The target is a DNA-binding response regulator of the LytR/AlgR family from Actinomycetes, or possibly one domain of it.

Target sequence: MASKTVLREDALGSTRRVVGIKGERQVLFDIAEVIVAEAVGRTVWLRTDLGRFRCAIDGIDNIDDKYAECGFVRVHRSYLVNLSRVREVERKDGGELELTVENYGGVVPVSRRRAKFVTESLGL

Starting minibinder: EEEEDDDDDDDDDRVFKIKIINYLGDFIIENKLSEEEAKAILARVLQYYEQAAQSGSEEQKEALLEAVQALPETEPEEAEEALERLLEAL

Co-folded model of the target and the binder:
């Protein structure tokens, strides 16, 4: 859609990269390769199709802010999720949501406060 | 009833269990454990969790989470030994 609005693709090229660290290796990902970002304290962990990496950037708010227009949604204070990778949504009895995400071996919790926004973002 | 920020007021027990299972899942995948090994590990960790929950000790729950969060950083050759040390310490 023209209103979705790739106004400055070339200006966003370098900002669409993220560095993941595993041992002595540093891997440059396009942010679209990240499936889930999880905060553990200040450390951010990236789940990708290539496995789990520590993000070179600390603070999940910083990731959220830097990649704000890259298809991620903050579903919980500890989780950012690539919406294009969400496969299932389960609604729990208390109104909480849990997401199943492609190539992610666990469930991603959605906070109650964010549940409405997340369901709207998924078109449900 | 929830007087504080909703993100802070999410069911701590639910999110806590999700984190435990997710980190164990990461451990299982990273170390390529068989289905039988994975079931055995999950059963042992869940048993410990139930014991910690019965005691009502937040310190025991936090210790379990910290130990489980460390598992995916363990080298494959040391993975089973690290898990046994974790379960003995708990």
């Amino acid at each position: 859609m023209a209103s979705k609005t790739v106004l400055r693709e070339d200006a966003l090229g370098s900002t669409r990269r993220v560095v993941g660290i595993k041992g002595e290796r540093q891997v440059l990902f396009d942010i679209a390769e990240v499936i889930v970002a999880e905060a553990v304290g200040r450390t951010v962990w990236l789940r990708t199709d290539l496995g789990r990496f520590r993000c070179a950037i600390d603070g999940i708010d910083n990731i959220d802010d830097k990649y704000a227009e890259c298809g991620f949604v903050r579903v919980h204070r500890s989780y950012l999720v690539n919406l294009s990778r969400v496969r299932e949504v389960e609604r729990k009895d208390g109104g909480e949501l849990e997401l199943t995400v492609e190539n992610y071996g666990g469930v991603v919790p959605v906070s109650r406060r964010r549940a409405k926004f997340v369901t709207e973002s998924l078109g449900l | 009833e929830e007087e504080e920020d909703d993100d802070d007021d999410d069911d701590d027990d639910r999110v806590f269990k999700i984190k435990i299972i997710n980190y164990l899942g990461d451990f299982i995948i990273e170390n390529k454990l068989s289905e039988e090994e994975a079931k055995a590990i999950l059963a042992r960790v869940l048993q410990y969790y139930e014991q910690a929950a019965q005691s009502g000790s937040e310190e025991q729950k936090e210790a379990l989470l910290e130990a489980v969060q460390a598992l995916p950083e363990t080298e494959p050759e040391e993975a089973e030994e690290a898990l046994e040390r974790l379960l003995e310490a708990l």

All structures and binding changes described here are computed predictions, not measurements.

## Round 1: Val15 and Glu30

In the binder's first helix, Val15 changes to Ile and Glu30 to Gln. The starting design has no reliable placement on the target, so neither has known contacts. The mutant is predicted to be affinity-neutral. It too remains unplaced, and the start stays the parent sequence.

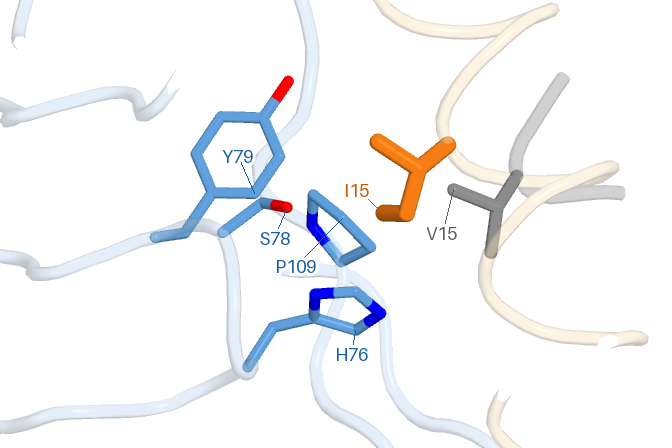
Val15 to Ile near target His76 and Pro109, with the old side chain gray, the new one orange and target residues blue. Each close-up shows one of several predicted models, with close polar atoms joined by dashes; the text follows the consensus of the predictions, so the two can differ.

## Round 2: Arg14 and Ile29

Binder Arg14 becomes Gly and Ile29 becomes Val, both in the first helix. Affinity is expected to decrease, and the pair is dropped. Glycine can destabilize helices, but the uncertain pose leaves the cause open.

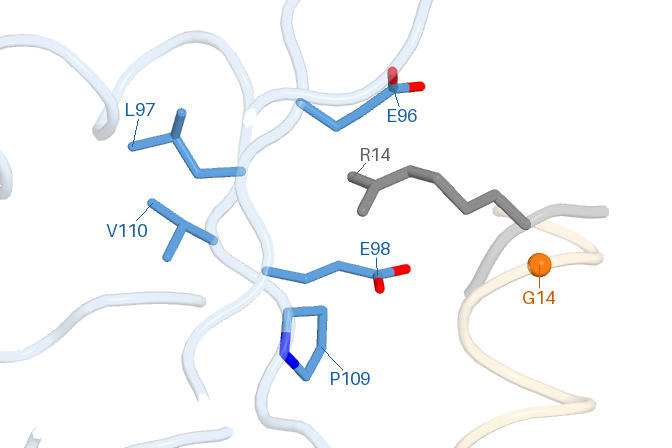
Arg14 to Gly, with target Glu96, Glu98 and Pro109.

## Round 3: Asp8

Asp8, in the binder's acidic opening loop, changes to Glu. This leaves predicted binding essentially as is. The longer side chain only grazes target Arg112 and is not retained.

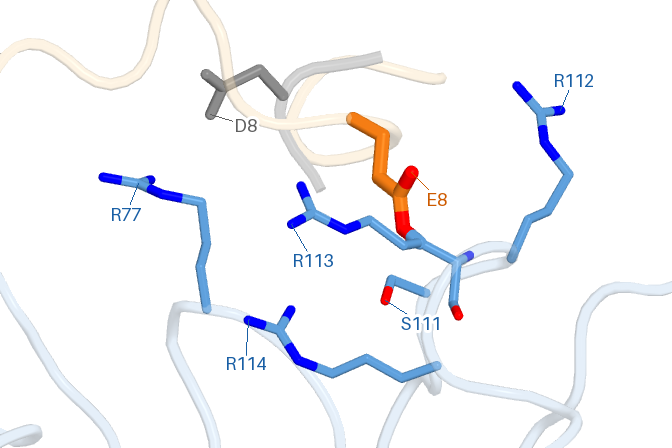
Asp8 to Glu, with target Arg112, Arg113 and Arg114.

## Round 4: Arg14 and Ile18

The binder's first helix takes Arg14 to Leu and Ile18 to Val. The prediction classifies the mutant as affinity-reducing, and it is discarded. With no trustworthy pose, lost charge cannot be separated from lost bulk.

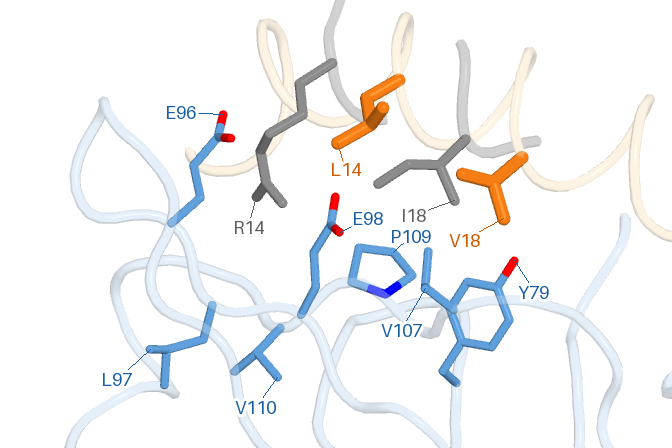
Arg14 to Leu and Ile18 to Val, with target Glu98, Val107 and Pro109.

## Round 5: Asp7 and Asp9

Binder Asp7 becomes Asn and Asp9 becomes Ser, removing negative charge where the first helix begins. Affinity is expected to stay put. The placement is still unresolved, and the parent sequence stands.

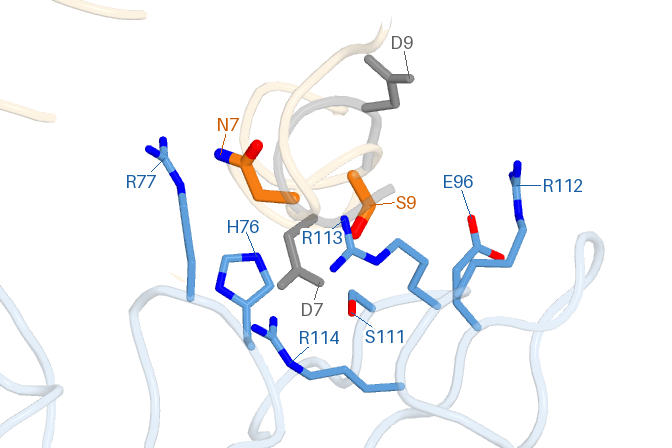
Asp7 to Asn and Asp9 to Ser, with target Arg77, Arg112 and Arg113.

## Round 6: Lys19, Glu30 and Gln69

The binder receives Lys19 to Ala and Glu30 to Arg in the first helix, and Gln69 to Arg in the third. Modelled binding is about unchanged, and none is kept. Lacking a settled pose, the result says little about these positions.

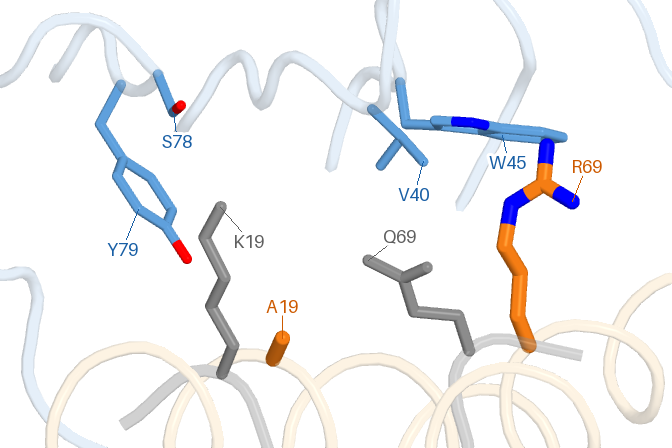
Gln69 to Arg and Lys19 to Ala, with target Val40, Trp45, Ser78 and Tyr79.

## Round 7: Arg14

Binder Arg14 changes to His. The edit is predicted to be affinity-reducing and is set aside. Every variant lacking Arg14 has fared worse, suggesting that its length or charge matters, although no dependable contacts confirm this.

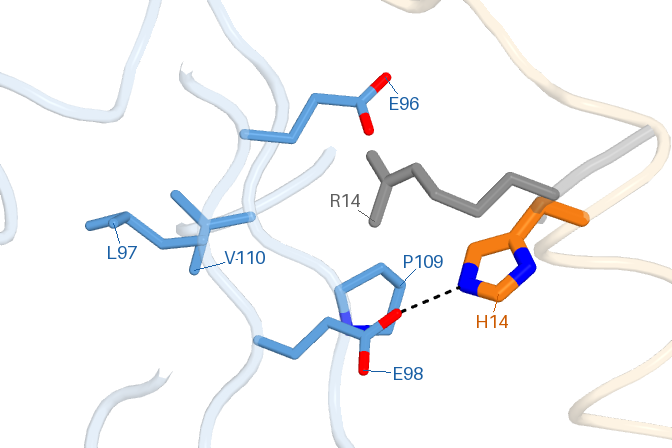
Arg14 to His, with target Glu96, Glu98 and Pro109.

## Round 8: Asp11 and Glu75

Binder Asp11 becomes Glu in the first helix, and Glu75 becomes Pro in the loop after the third. Predicted affinity increases, making this the parent sequence. The binder now has a definable pose, yet neither new residue consistently touches the target. Glutamate suits helices better than aspartate, and proline stiffens loops, so either could act through the binder's shape.

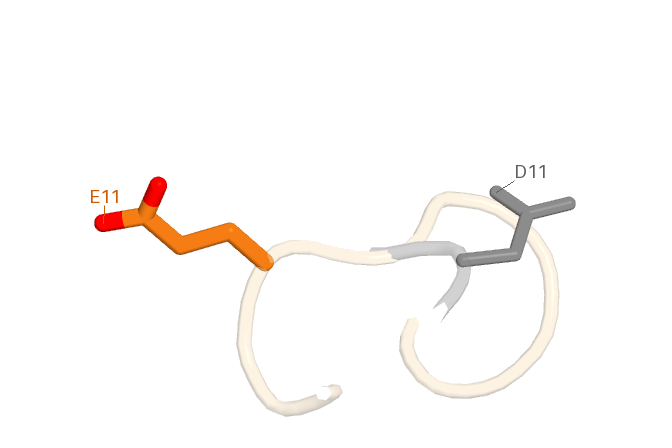
Asp11 to Glu, with the old binder laid onto the new pose and no target residue close enough to draw.

## Round 9: Pro72

Pro72, in the binder's third helix, rests against target Arg52 and changes to Phe. The edit strengthens modelled binding and is carried forward.

Phe72 reaches target Trp45 as well as Arg52. An aromatic ring suits both the indole and the flat guanidinium group, and removing proline may also steady the helix. Binder Lys19, Glu30 and Leu65 gain contacts with target Ala39, Gly51 and Val40 respectively, while some packing on target Glu98 and Ser111 is lost.

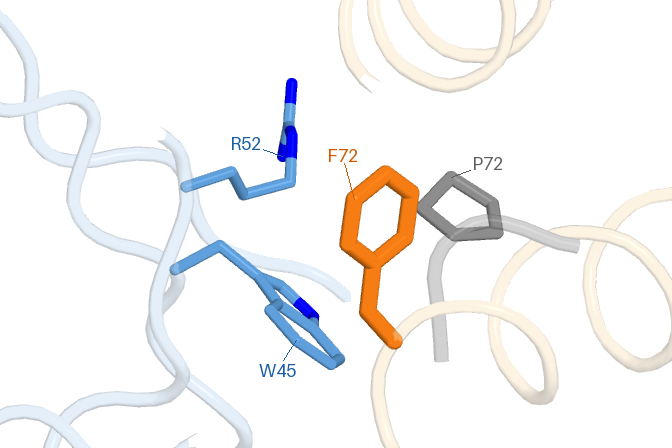
Pro72 to Phe, with target Trp45 and Arg52.

## Round 10: Tyr23, Phe72 and Pro76

The binder edits are Tyr23 to Lys, Phe72 to Ile and Pro76 to Asn. Tyr23, in the first helix, packs against target Glu38, Val40, Trp45 and Arg52. Phe72 shares the last two, and loop residue Pro76 has no lasting contact.

The mutant is predicted to be strongly affinity-reducing and is rejected. The pose becomes unreliable, plausibly because both rings leave the same patch, though the edits cannot be separated.

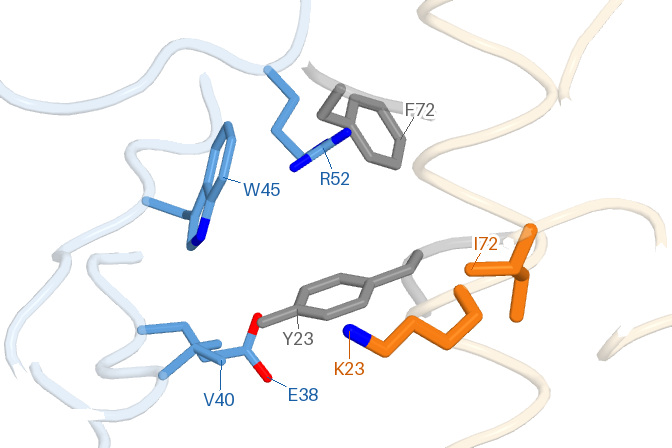
Tyr23 to Lys and Phe72 to Ile, with target Val40, Trp45 and Arg52.

## Round 11: Leu65

Leu65, which packs from the binder's third helix onto target Val40, becomes Val. Affinity is expected to fall, so leucine stays. Valine appears too short to maintain this hydrophobic contact, and binder Glu30 also leaves target Gly51.

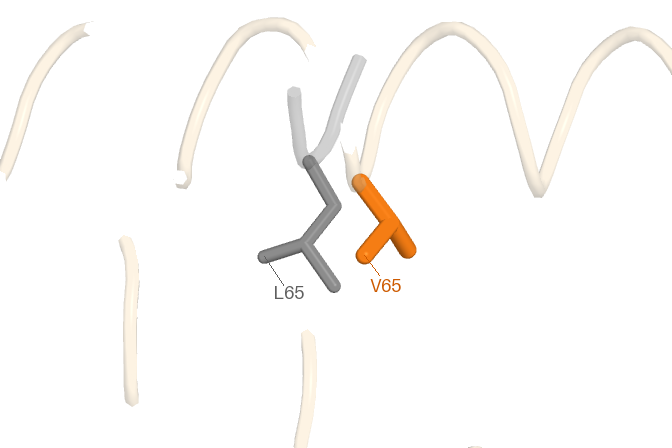
Leu65 to Val, with the old binder laid onto the new pose and no target residue near enough to show.

## Round 12: Asp8, Ile18 and Asp26

Binder Asp8 changes to Lys, Ile18 to Met and Asp26 to Trp. Asp8 hydrogen-bonds to target His76 and lies against Arg77. Along the first helix, Ile18 covers target Val107 and Pro109, while Asp26 forms salt bridges with target Arg47 and Arg52 and touches Tyr104.

Predicted binding weakens sharply, and the edits are dropped. No reliable pose survives. Removing acids that face arginines is a likely cause, but no edit is isolated.

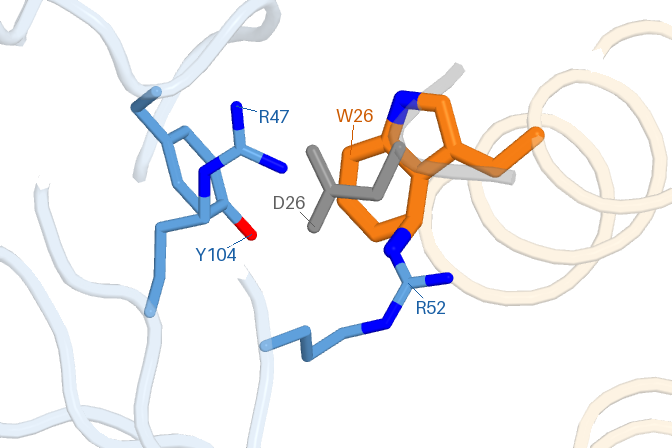
Asp26 to Trp, with target Arg47, Arg52 and Tyr104.

## Round 13: Tyr23

Binder Tyr23, lying against target Glu38, Val40, Trp45 and Arg52, becomes Phe. The edit is predicted to be strongly affinity-enhancing and joins the parent sequence.

The ring keeps these partners except Glu38. Binder Gln69 gains a hydrogen bond to target Trp45, while binder Asp26 leaves target Tyr104. The hydroxyl may have been costly to bury or may have kept the ring from seating well.

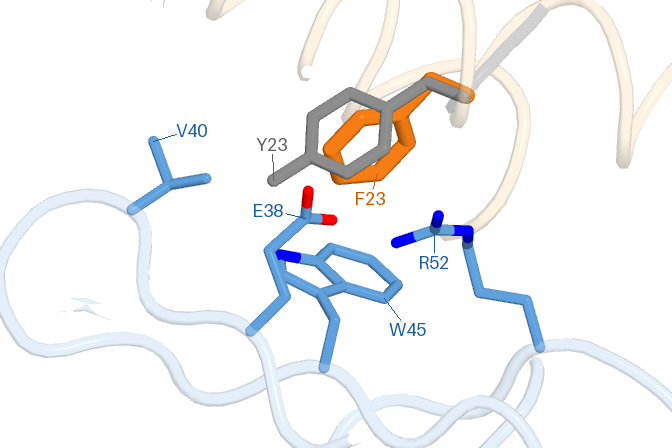
Tyr23 to Phe, with target Glu38, Val40, Trp45 and Arg52.

## Round 14: Ile18

Binder Ile18, in contact with target Val107 and Pro109, changes to Phe. Modelled affinity decreases, and isoleucine is retained. The ring additionally reaches target Glu98, and binder Glu11 bonds to target Ser78, but binder Asn22 loses its hydrogen bond to the Val107 backbone. The extra bulk probably displaces that neighboring interaction.

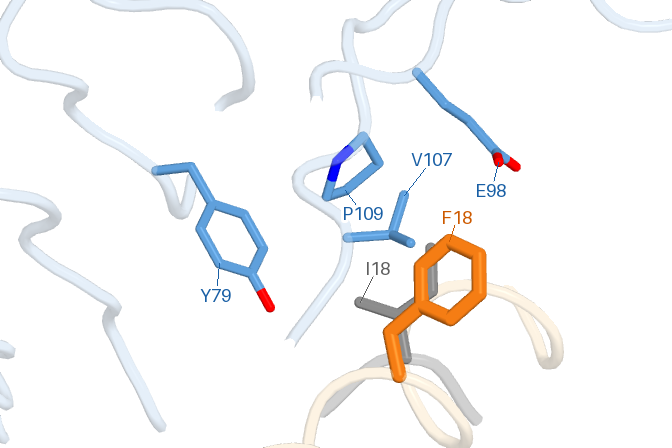
Ile18 to Phe, with target Glu98, Val107 and Pro109.

## Round 15: Glu4, Asp12 and Glu59

Binder Glu4 becomes Asp, Asp12 becomes Arg and Glu59 becomes Lys. Glu4, in the opening loop, lies against target Arg113 and pairs with Arg114. Asp12, in the first helix, brushes target Arg77, and Glu59, in the third, has no stable partner.

The combination strengthens predicted binding and becomes the parent sequence. Asp4 keeps the Arg114 salt bridge, while Arg12 and Lys59 make no persistent contact. Binder Asn22 gains packing on target Arg47, and binder Asp26 trades packing on target Arg52 for Tyr104. These shifts do not reveal which edit helps.

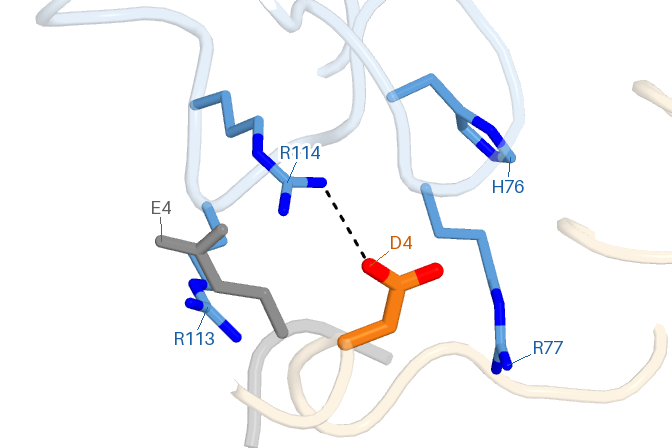
Glu4 to Asp, with target Arg113 and Arg114.

## Round 16: Asp5, Ser57 and Gln69

The binder takes Asp5 to Glu, Ser57 to Glu and Gln69 to Ala. Of the two loop residues, Asp5 skims target Arg113 and Ser57 makes no regular contact. Gln69 packs on target Val40 and Trp45, hydrogen-bonding to the latter.

The prediction is strongly affinity-reducing, and the variant is discarded. The loop positions gain nothing, and Ala69 loses its hold on the target. Binder Glu73 meets target Trp45, but binder Asn22, Glu30 and Pro76 lose packing, suggesting a wider loosening.

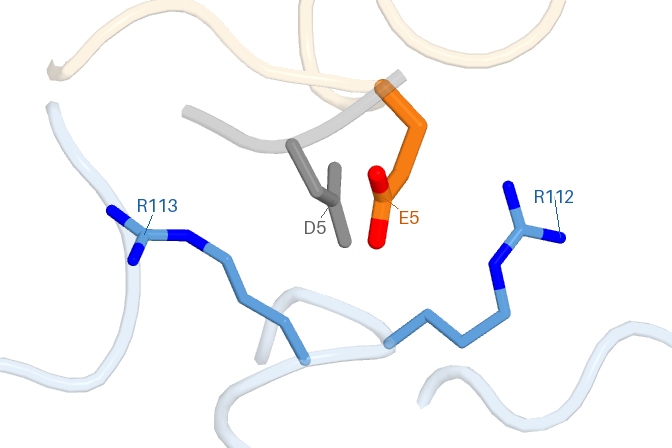
Asp5 to Glu, with target Arg112 and Arg113.

## Round 17: Asn22

Asn22, in the binder's first helix, touches target Arg47 and hydrogen-bonds to the Val107 backbone. It changes to Tyr. Affinity is expected to drop steeply, so asparagine stays.

Tyr22 lies on target Gly106 and Val107 without either original interaction. New contacts elsewhere, including a salt bridge from binder Lys19 to target Glu38, do not compensate. The site seems to need a compact hydrogen-bonding group.

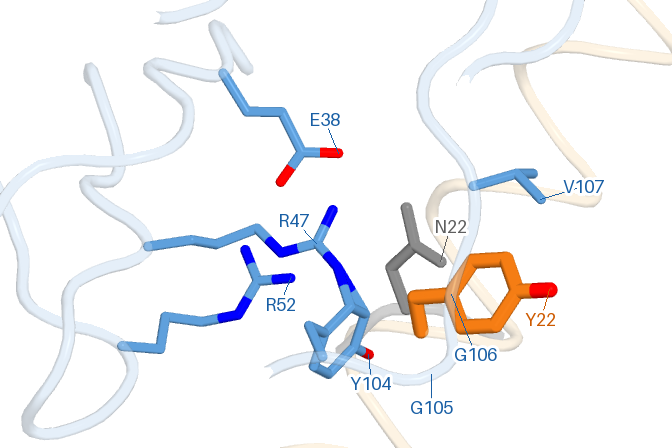
Asn22 to Tyr, with target Arg47, Gly106 and Val107.

## Round 18: Tyr49 and Gln69

Binder Tyr49, a second-helix residue without steady target contact, becomes His, and Gln69, bonded to target Trp45, becomes Ala. The pair weakens computed binding and is not kept. His49 remains unengaged. Ala69 still touches target Val40 and Trp45 but cannot supply the hydrogen bond, which may explain the loss.

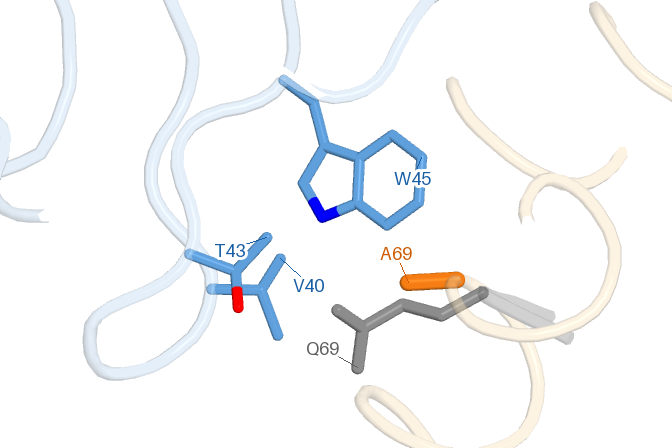
Gln69 to Ala, with target Val40, Thr43 and Trp45.

## Round 19: Gln69

Binder Gln69, the partner of target Val40 and Trp45, changes to Ala alone. The edit is predicted to be affinity-reducing and is rejected. Alanine keeps only packing on Trp45, and gains elsewhere do not offset this. Glutamine's reach and hydrogen bond thus appear useful. The steeper decline in round 16 probably also involves its accompanying edits.

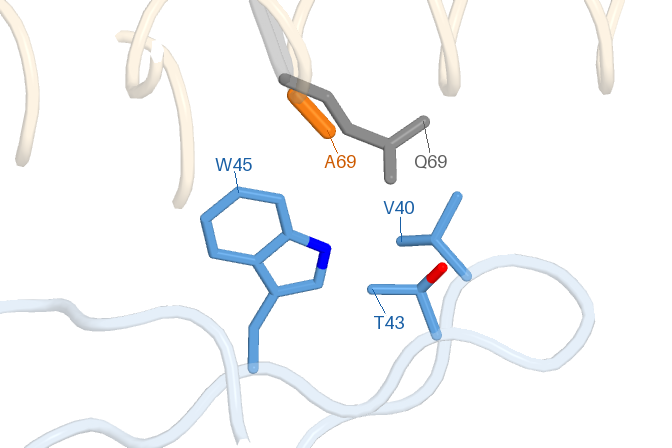
Gln69 to Ala alone, with target Val40, Thr43 and Trp45.

## What the predictions favor

The best design comes from round 15, with a confidently modelled interface and much stronger predicted binding than the start. It carries Glu4 to Asp, Asp11 to Glu, Asp12 to Arg, Tyr23 to Phe, Glu59 to Lys, Pro72 to Phe and Glu75 to Pro.

Final sequence: EEEDDDDDDDERDRVFKIKIINFLGDFIIENKLSEEEAKAILARVLQYYEQAAQSGSEKQKEALLEAVQALFETPPEEAEEALERLLEAL

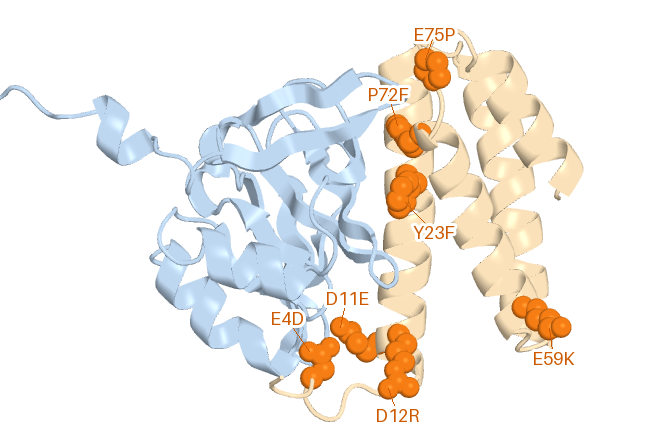
The final complex, with the target pale blue, the binder pale orange and side chains differing from the start as orange spheres.

The predictions favor hydrophobic cover from the first and third helices over target Val40, Trp45 and Arg52. This takes phenylalanines at binder positions 23 and 72, leucine at 65, and glutamine at 69 to hydrogen-bond with Trp45. Beside target Val107, they favor the moderate bulk of binder Ile18 and the small amide of Asn22.

Complementary charges surround this packing, although their individual contributions are less certain. Binder Asp26 pairs with target Arg47 and Arg52, binder Asp4 with target Arg114, binder Glu30 with target Lys22, and binder Arg14 with target Glu98.

The changes to avoid, by these predictions, are a hydroxyl on the ring at binder position 23, aromatic bulk at 18 or 22, and shorter side chains at 65 or 69. Replacing Arg14 or stripping away the acids that face target arginines also appears unfavorable.